User: The target is a peroxiredoxin family protein: MKETSRRRLSVVLFSGDYDRVHYSLAIASAAAAIDRPVSLFLTGNGLKLILDDFEGVPGWSLLGNSENGQSALKRDQEHHKNGICTIDATLKACVELNVKIYRCEMGIVIAGLNKKAFRDDLPLKSGGLSTFLSEAEKDGGQIIFI

The starting antibody Fv has heavy (HC) and light (LC) chains, each numbered sequentially: VH: QVQLQESGPGLVKPSETLSLTCTVSGKSVDTQSDHWVRQAPGKGLEWLGVIDLYGDTYYNTPFTSRLTISVDTSKNQFSLKLSSVTAADTAVYYCARFKSRTIAHWGQGTLVTVSS VL: EIVLTQSPDFQSVTPKEKVTITCRASQSVSTSLHWYQQKPDQSPKLLIKHASKLASGIPSRFSGSGSGTDFTLTINSLEAEDAATYYCQQSFSNRPTFGQGTKLEIK

In silico complex, binder last:
Amino acid sequence: MKETSRRRLSVVLFSGDYDRVHYSLAIASAAAAIDRPVSLFLTGNGLKLILDDFEGVPGWSLLGNSENGQSALKRDQEHHKNGICTIDATLKACVELNVKIYRCEMGIVIAGLNKKAFRDDLPLKSGGLSTFLSEAEKDGGQIIFI
Amino acid sequence: QVQLQESGPGLVKPSETLSLTCTVSGKSVDTQSDHWVRQAPGKGLEWLGVIDLYGDTYYNTPFTSRLTISVDTSKNQFSLKLSSVTAADTAVYYCARFKSRTIAHWGQGTLVTVSS
Amino acid sequence: EIVLTQSPDFQSVTPKEKVTITCRASQSVSTSLHWYQQKPDQSPKLLIKHASKLASGIPSRFSGSGSGTDFTLTINSLEAEDAATYYCQQSFSNRPTFGQGTKLEIK
């Protein structure tokens, strides 16, 4: 990689399971912290990551249980207690490190959602799979699917 | 629907501890971040501190030595204690709840006067 | 600490005029800057969230702009009910802060 940028890491987050969502944010923020361009493409149940608050509770609390049986909210609180970055802390880090966050247009329709369903405090982009793939393959970029 | 109600003594003597409670109807206090804000008569809004859903507290810098915010999940309440008060601490005190990083829910406010 | 400085502190304005209030942050707050309106003896009310997004139920004559350190609240055609004190507030850090306030009065 030459002087201006490194190869892009493009993450498709399809899973709505808390553990997979949490680690997707971990790898995205880590890649961005070592100066890689990063795209995070949210689809399927991964869209729950960016749902707006519901009755004051974080929308991502609707993510699926951790493998140990804990709810998403309880597991996230346990991570905090153990010094592990939380969903919202890692999302904030991703935004500060210029991770591009996309919500899949097809995924939104499939879920029966519209843009009002999503939190409005993040710089969310909308896009389709073809736009994602075209961006992801530039300059020999990498794709991971979760 | 979330509603917040401040309660506590309206008069506090100098050098004593100001103590207020915010009772939250609806969602549990341990699932959200809850704030205290005050406003001295004729003055602007002053953020005091927060207790978040993780139990962490963050205080406005001038108050770090005097301010304690705590939560009682069994009563669905969170509390403010401000020690060593002076007349400068006379203000309307608000409890507040954030939604999407903004203060979406304010209590009605309660005036606390610090006087002999 | 992130200090927010509003300008002006006070403005006497004529109805139907365009009013502009500014807020300058001591360091970048990205778009995490919000505007509140407070009328006498009332709790503050959210007007604009995330620099430019109109809060629910707020008239379209209110708008906000800016990012980073410089932010503006605009009232395009002032109405008598808009006489109030206006505050900016940042949520970029875990220690939110308010600007000192801007009082608008009707001539």
């Amino acid at each position: 990689m030459k002087e201006t940028s490194r190869r892009r890491l493009s993450v498709v987050l399809f899973s709505g399971d808390y553990d997979r969502v949490h680690y997707s944010l971990a790898i995205a923020s880590a890649a961005a912290a070592i100066d890689r361009p990063v795209s995070l493409f949210l689809t399927g149940n991964g869209l729950k990551l960016i749902l707006d608050d519901f009755e004051g509770v974080p929308g991502w609390s609707l993510l699926g249980n951790s493998e140990n049986g804990q709810s998403a909210l309880k597991r996230d609180q346990e991570h905090h207690k153990n010094g592990i970055c939380t969903i919202d802390a890692t999302l904030k880090a991703c935004v500060e490190l210029n991770v591009k966050i996309y919500r899949c247009e097809m995924g939104i329709v499939i879920a029966g959602l519209n843009k009002k369903a999503f939190r409005d405090d993040l710089p969310l982009k909308s896009g389709g799979l073809s736009t994602f793939l075209s961006e992801a393959e530039k300059d020999g970029g990498q794709i991971i699917f979760i | 629907q979330v509603q917040l109600q401040e309660s506590g003594p309206g008069l506090v003597k100098p050098s004593e501890t100001l103590s207020l409670t915010c009772t939250v109807s609806g969602k549990s206090v341990d699932t959200q971040s809850d704030h205290w804000v005050r406003q001295a008569p004729g003055k602007g809004l002053e953020w005091l501190g927060v207790i978040d859903l993780y139990g962490d507290t963050y205080y406005n810098t001038p108050f770090t030595s005097r301010l304690t915010i705590s939560v009682d999940t069994s009563k669905n309440q969170f509390s403010l204690k401000l020690s060593s008060v002076t007349a400068a601490d006379t203000a309307v005190y608000y409890c507040a709840r954030f939604k999407s990083r903004t203060i979406a829910h304010w209590g009605q406010g309660t005036l606390v006067t610090v006087s002999s | 600490e992130i200090v927010l400085t509003q300008s002006p502190d006070f403005q006497s304005v004529t109805p139907k005029e365009k009013v502009t209030i500014t807020c300058r942050a001591s360091q970048s707050v990205s778009t995490s800057l919000h505007w509140y309106q407070q009328k006498p003896d009332q709790s503050p009310k959210l007007l604009i969230k995330h620099a430019s997004k109109l809060a629910s139920g707020i008239p379209s004559r209110f708008s906000g702009s800016g990012s980073g350190t410089d932010f503006t609240l605009t009232i395009n055609s002032l109405e008598a009910e808009d006489a109030a004190t206006y505050y900016c507030q940042q949520s970029f850090s875990n220690r939110p802060t308010f600007g000192q306030g801007t009082k608008l009065e009707i001539k």

All structures and binding effects here are computational predictions, not experimental measurements.

Could HC R101S give the binder a tighter hold on the target?

Expert: Yes, a tighter hold is predicted. In CDR-H3, HC Arg101 forms a salt bridge with target Asp121 but sits near target Arg119. Serine hydrogen-bonds to Asp121 instead, and HC Arg97 gains packing and a hydrogen bond to the backbone of target Gly56. Relief from the repulsion between arginines may outweigh the lost salt bridge. This variant becomes the reference.

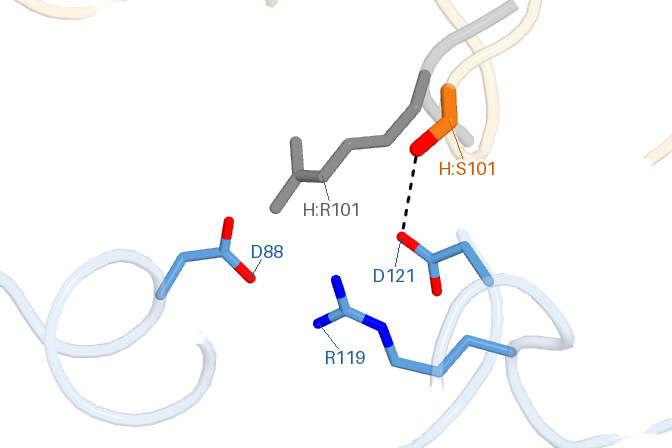
HC R101S is shown with the old side chain gray, the new one orange, and target Asp88, Arg119 and Asp121 blue. The close-ups each come from a single predicted structure, whose polar contacts are dashed; only those that persist from model to model count as bonds in the text.

User: Predict the direction in which HC S101G shifts affinity.

Expert: Downward; predicted affinity drops. Glycine lacks the hydroxyl that bonds to target Asp121, and it may also make CDR-H3 too flexible. No reliable bound structure emerges to separate these explanations, and the reference keeps serine.

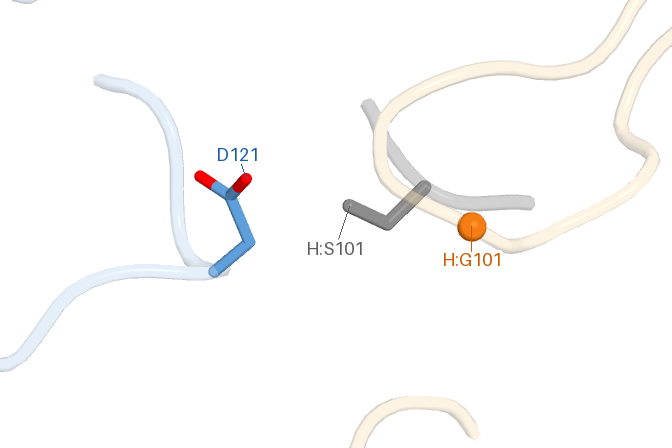
HC S101G is shown beside target Asp121.

User: If HC S100R went into the binder, would the complex be more or less stable?

Expert: Less stable, by prediction. HC Ser100, in CDR-H3, hydrogen-bonds to target Asp52 and, through its own backbone, to target Asp53. Arginine trades these bonds for a salt bridge with Asp53 and lies against target Asp121 and the like-charged Arg119. HC Lys99 gains a salt bridge with target Asp52, but HC Arg97 and Ser101 lose their hydrogen bonds. Bulk and repulsion probably both count against it. The reference stands.

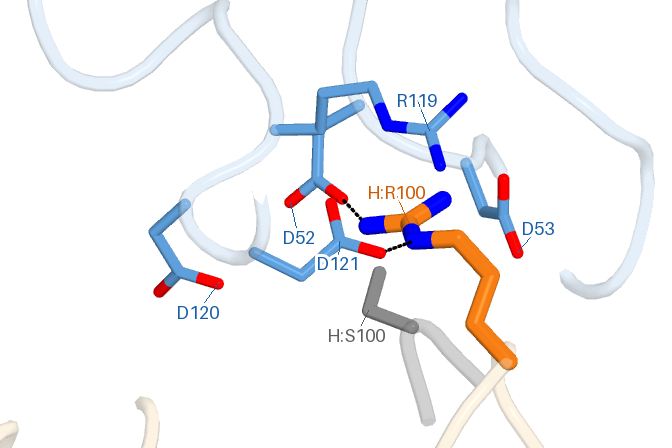
HC S100R is shown with target Asp52, Asp53, Arg119 and Asp121, the old binder overlaid on the new pose.

User: In what direction, if any, would HC L53F+S100R move binding?

Expert: Downward in the predictions, so neither mutation is kept. In CDR-H2, HC Phe53 rests on target Pro58 and Leu73 but lacks leucine's backbone hydrogen bond to target Gln77. HC Arg100 pairs with target Asp53 and Asp88, yet remains close to Arg119. Other contacts shift: LC Phe92 gains a backbone bond to target Lys92, while HC Asp30 loses its own to target Gln77. Since S100R is unfavorable alone, phenylalanine's share is unclear.

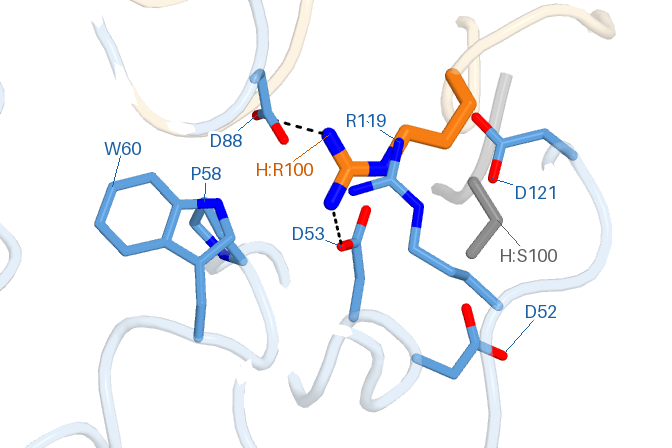
HC S100R is shown with target residues including Asp52, Asp53, Asp88 and Arg119.

User: Could HC D30E tighten the hold?

Expert: No, a looser hold is expected, and the reference is unchanged. HC Asp30, in CDR-H1, bonds through its backbone to Gln77 on a target helix. Glutamate preserves the backbone and the charge while adding length. The variant has no dependable pose, and the contacts do not explain the loss.

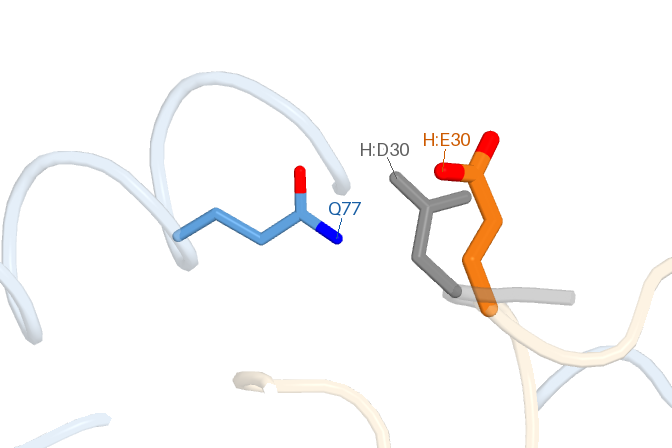
HC D30E is shown beside target Gln77.

User: Which way does HC Y54N shift affinity?

Expert: Downward; predicted affinity drops sharply. HC Tyr54, in CDR-H2, hydrogen-bonds to target Asp76 and lies against target Gln77, His80 and Thr86. Asparagine is polar too, but probably too small to cover this largely helical patch. Its own contacts are uncertain, and tyrosine stays.

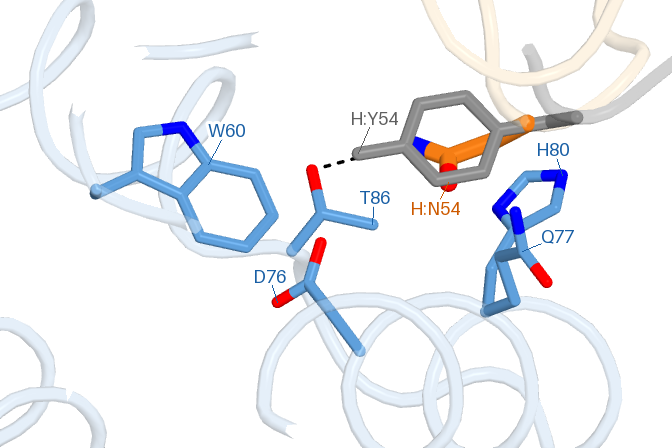
HC Y54N is shown with target Trp60, Asp76, Gln77, His80 and Thr86.

User: Would HC Y54F+F98Y make the complex more or less stable?

Expert: Much less stable, as modelled, with no trustworthy binding arrangement. HC Phe54 retains the ring but lacks the hydroxyl that bonds to target Asp76. HC Phe98, in CDR-H3, has no steady target contact in the reference, and tyrosine adds a hydroxyl there. The missing Asp76 bond is a plausible cause, but either mutation could contribute. Both are dropped.

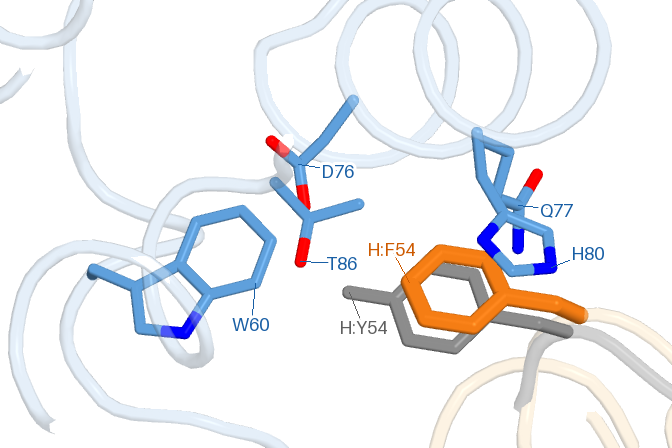
HC Y54F is shown with target Trp60, Asp76, Gln77, His80 and Thr86.

User: In what direction, if any, would HC K27E+D56T move binding?

Expert: Steeply downward, according to the predictions. HC Lys27, in CDR-H1, lies along target Glu55 and Val57 and forms a salt bridge with Glu55, which a glutamate would likely repel. HC Asp56, in CDR-H2, hydrogen-bonds to target His80, a link threonine may not preserve. The variant cannot be placed with confidence, and the two effects cannot be separated. The reference stays.

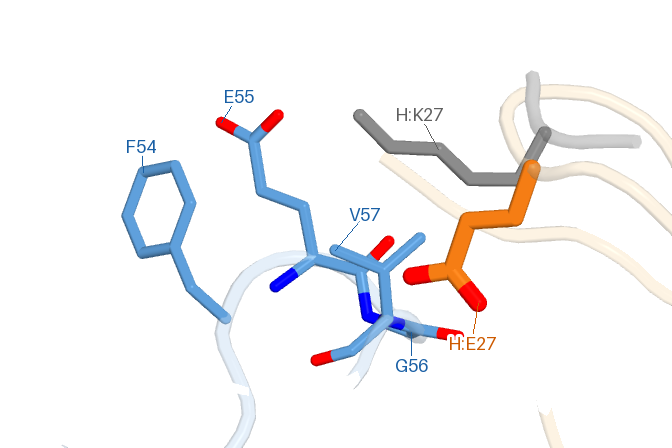
HC K27E is shown with target Phe54, Glu55, Gly56 and Val57, the variant overlaid on the earlier pose.

User: Could HC F98T give the binder a tighter hold?

Expert: Yes, the predicted hold is much tighter. Neither phenylalanine nor threonine makes steady target contact here. Elsewhere, HC Val2 in the framework now meets target Gly56, and HC Leu53 meets target Trp60. The benefit seems indirect: a smaller residue within CDR-H3 may let neighboring parts of the binder settle closer. This variant, carrying HC F98T+R101S, becomes the reference.

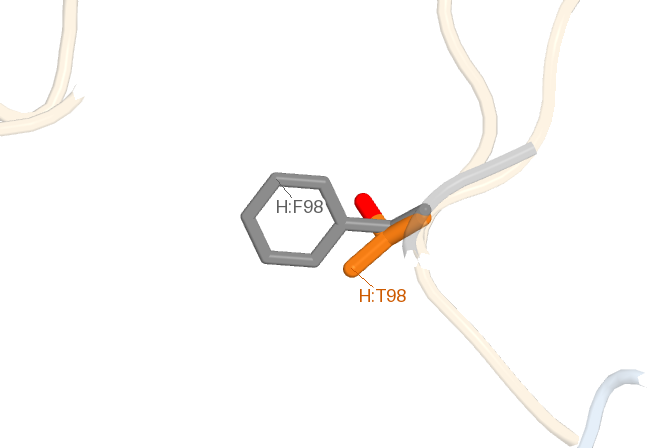
HC F98T is shown with no target residue near enough to draw.

User: Predict how HC Q32I+Y54F shifts affinity.

Expert: Downward; computed affinity falls a long way. HC Gln32, in CDR-H1, hydrogen-bonds to target Asp53 and touches target Pro58, while HC Tyr54 bonds to target Asp76. Each mutation removes a polar group that serves an aspartate, which may explain why no convincing pose emerges. Their separate effects are unknown, and neither is carried forward.

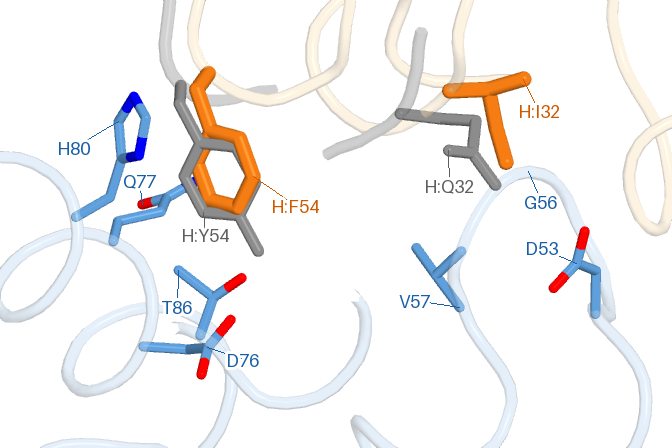
HC Q32I+Y54F is shown with target residues including Asp53, Asp76, Gln77 and His80.

User: With HC D56H, would the complex be more or less stable?

Expert: Far less stable, the predictions say. Histidine rests against target His80 without the hydrogen bond that aspartate makes, and HC Leu53 loses contact with target Trp60. A compact carboxylate appears to suit His80 better than another ring does. The reference keeps aspartate.

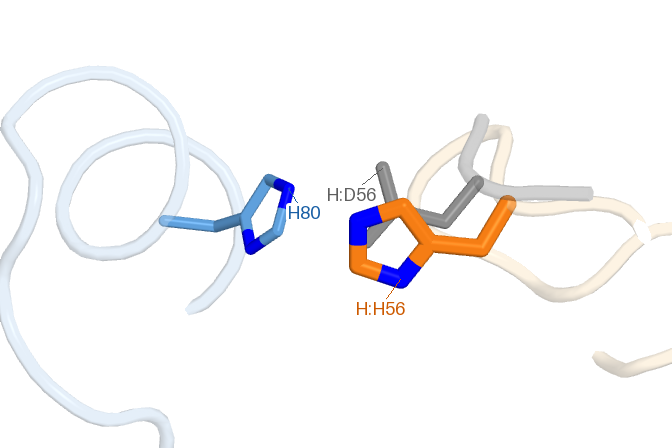
HC D56H is shown beside target His80.

User: Which way, if at all, would HC S100T+S101A move binding?

Expert: Upward, as computed. HC Thr100 keeps serine's hydrogen bonds to target Asp52 and Asp53, bonds further with Asp53, and packs against target Arg119 and Asp121. HC Ala101 gives up its predecessor's bond to target Asp121 and only grazes it, and LC His50 loses its bond to target Asp120. Threonine's extra methyl group may improve the fit between these target loops, though its effect is not isolated. Both mutations enter the reference.

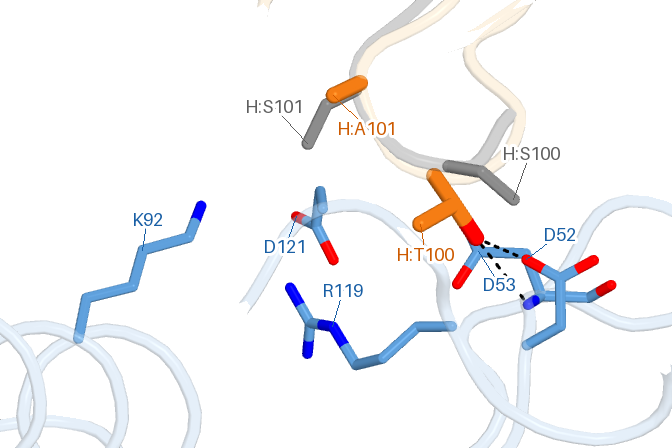
HC S100T+S101A is shown with target Asp52, Asp53, Lys92, Arg119 and Asp121.

User: Could HC T100N tighten the hold?

Expert: No, the modelled hold is looser. Asparagine keeps the bond to target Asp52 and the one from its own backbone to Asp53, and it reaches target Asp120. However, threonine's other bonds to Asp53 and its packing against target Arg119 disappear, as does the salt bridge from HC Lys99 to target Asp52. The longer amide seems to fit less well than a short hydroxyl side chain, so threonine stays.

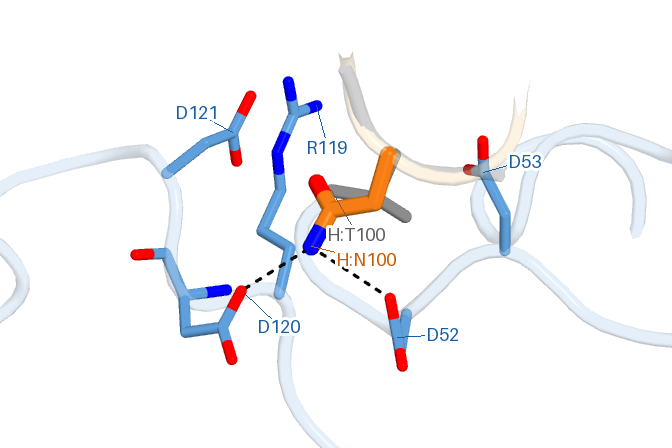
HC T100N is shown with target Asp52, Asp53, Arg119, Asp120 and Asp121.

User: Predict the direction in which HC L53D shifts affinity.

Expert: Downward; a large drop is expected. HC Leu53 nestles against target Trp60 and Leu73, with its backbone bonded to target Gln77. Aspartate would bring a charge to this hydrophobic patch, where shedding its surrounding water is probably costly. The resulting pose is uncertain, and leucine is retained.

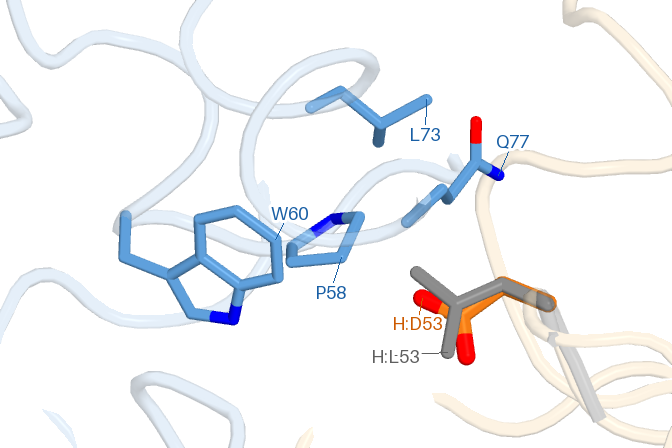
HC L53D is shown with target Pro58, Trp60, Leu73 and Gln77, the variant overlaid on the earlier pose.

User: If HC D56Y went in, would the complex be more or less stable?

Expert: Less stable, as modelled. Tyrosine lies against target His80 but loses aspartate's hydrogen bond, as histidine does, though the penalty is smaller. Contact from a ring apparently cannot make up for that bond, and the reference keeps aspartate.

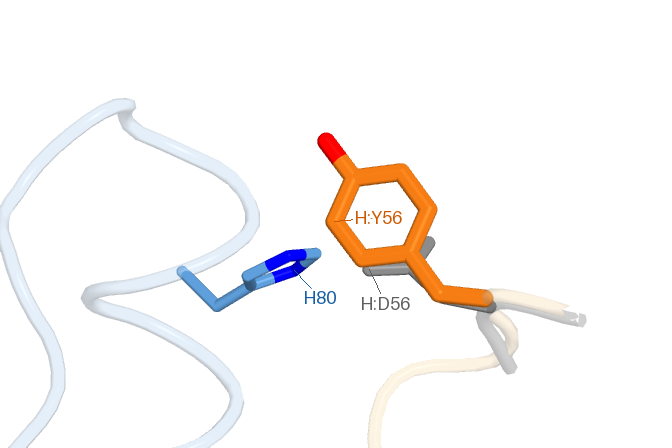
HC D56Y is shown beside target His80.

User: In what direction, if any, would HC L53Y move binding?

Expert: Sharply downward in the predictions, so the reference stands. Tyrosine's bulky, rigid ring and polar tip may not fit where leucine meets target Trp60 and Leu73. Without a reliable bound structure, that crowding remains an inference.

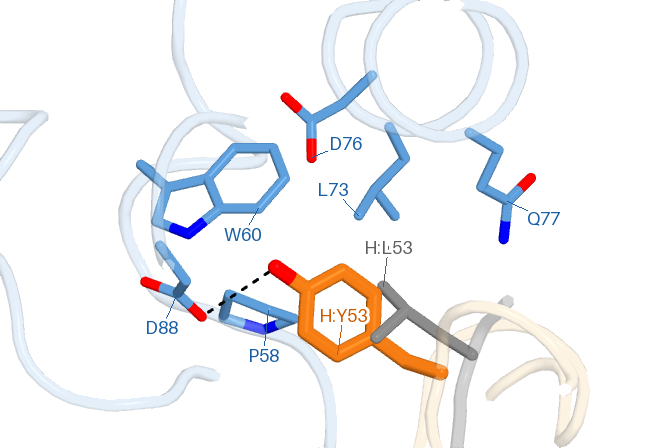
HC L53Y is shown with target residues including Pro58, Trp60, Leu73 and Gln77.

User: Which design is best overall?

Expert: The best design carries HC F98T+S100T+R101A relative to the start and is predicted to bind far better, with a confidently modelled interface: VH: QVQLQESGPGLVKPSETLSLTCTVSGKSVDTQSDHWVRQAPGKGLEWLGVIDLYGDTYYNTPFTSRLTISVDTSKNQFSLKLSSVTAADTAVYYCARTKTATIAHWGQGTLVTVSS VL: EIVLTQSPDFQSVTPKEKVTITCRASQSVSTSLHWYQQKPDQSPKLLIKHASKLASGIPSRFSGSGSGTDFTLTINSLEAEDAATYYCQQSFSNRPTFGQGTKLEIK

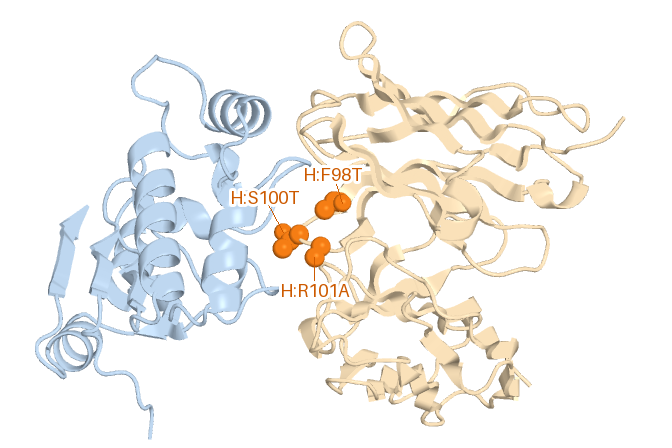
The final complex is shown with the target pale blue, the binder pale orange, and side chains that differ from the start as orange spheres.

User: What does this target want from a binder?

Expert: Along the target's helices, the predictions favor aliphatic HC Leu53 against Trp60 and Leu73, the ring and hydroxyl of HC Tyr54 at Asp76, and the carboxylate of HC Asp56 at His80. At the target's acidic loops, they favor a short hydroxyl side chain at HC 100 for Asp52 and Asp53, supported by polar HC Gln32. HC Lys27, HC Lys99 and LC Lys49 supply positive partners for target Glu55, Asp52 and Asp120, respectively. Threonine is favored over an aromatic residue at HC 98, and serine or alanine suits HC 101.

The predictions argue against arginine near target Arg119, asparagine at HC 54 or 100, glycine at HC 101, glutamate at HC 30, aspartate or tyrosine at HC 53, and rings at HC 56.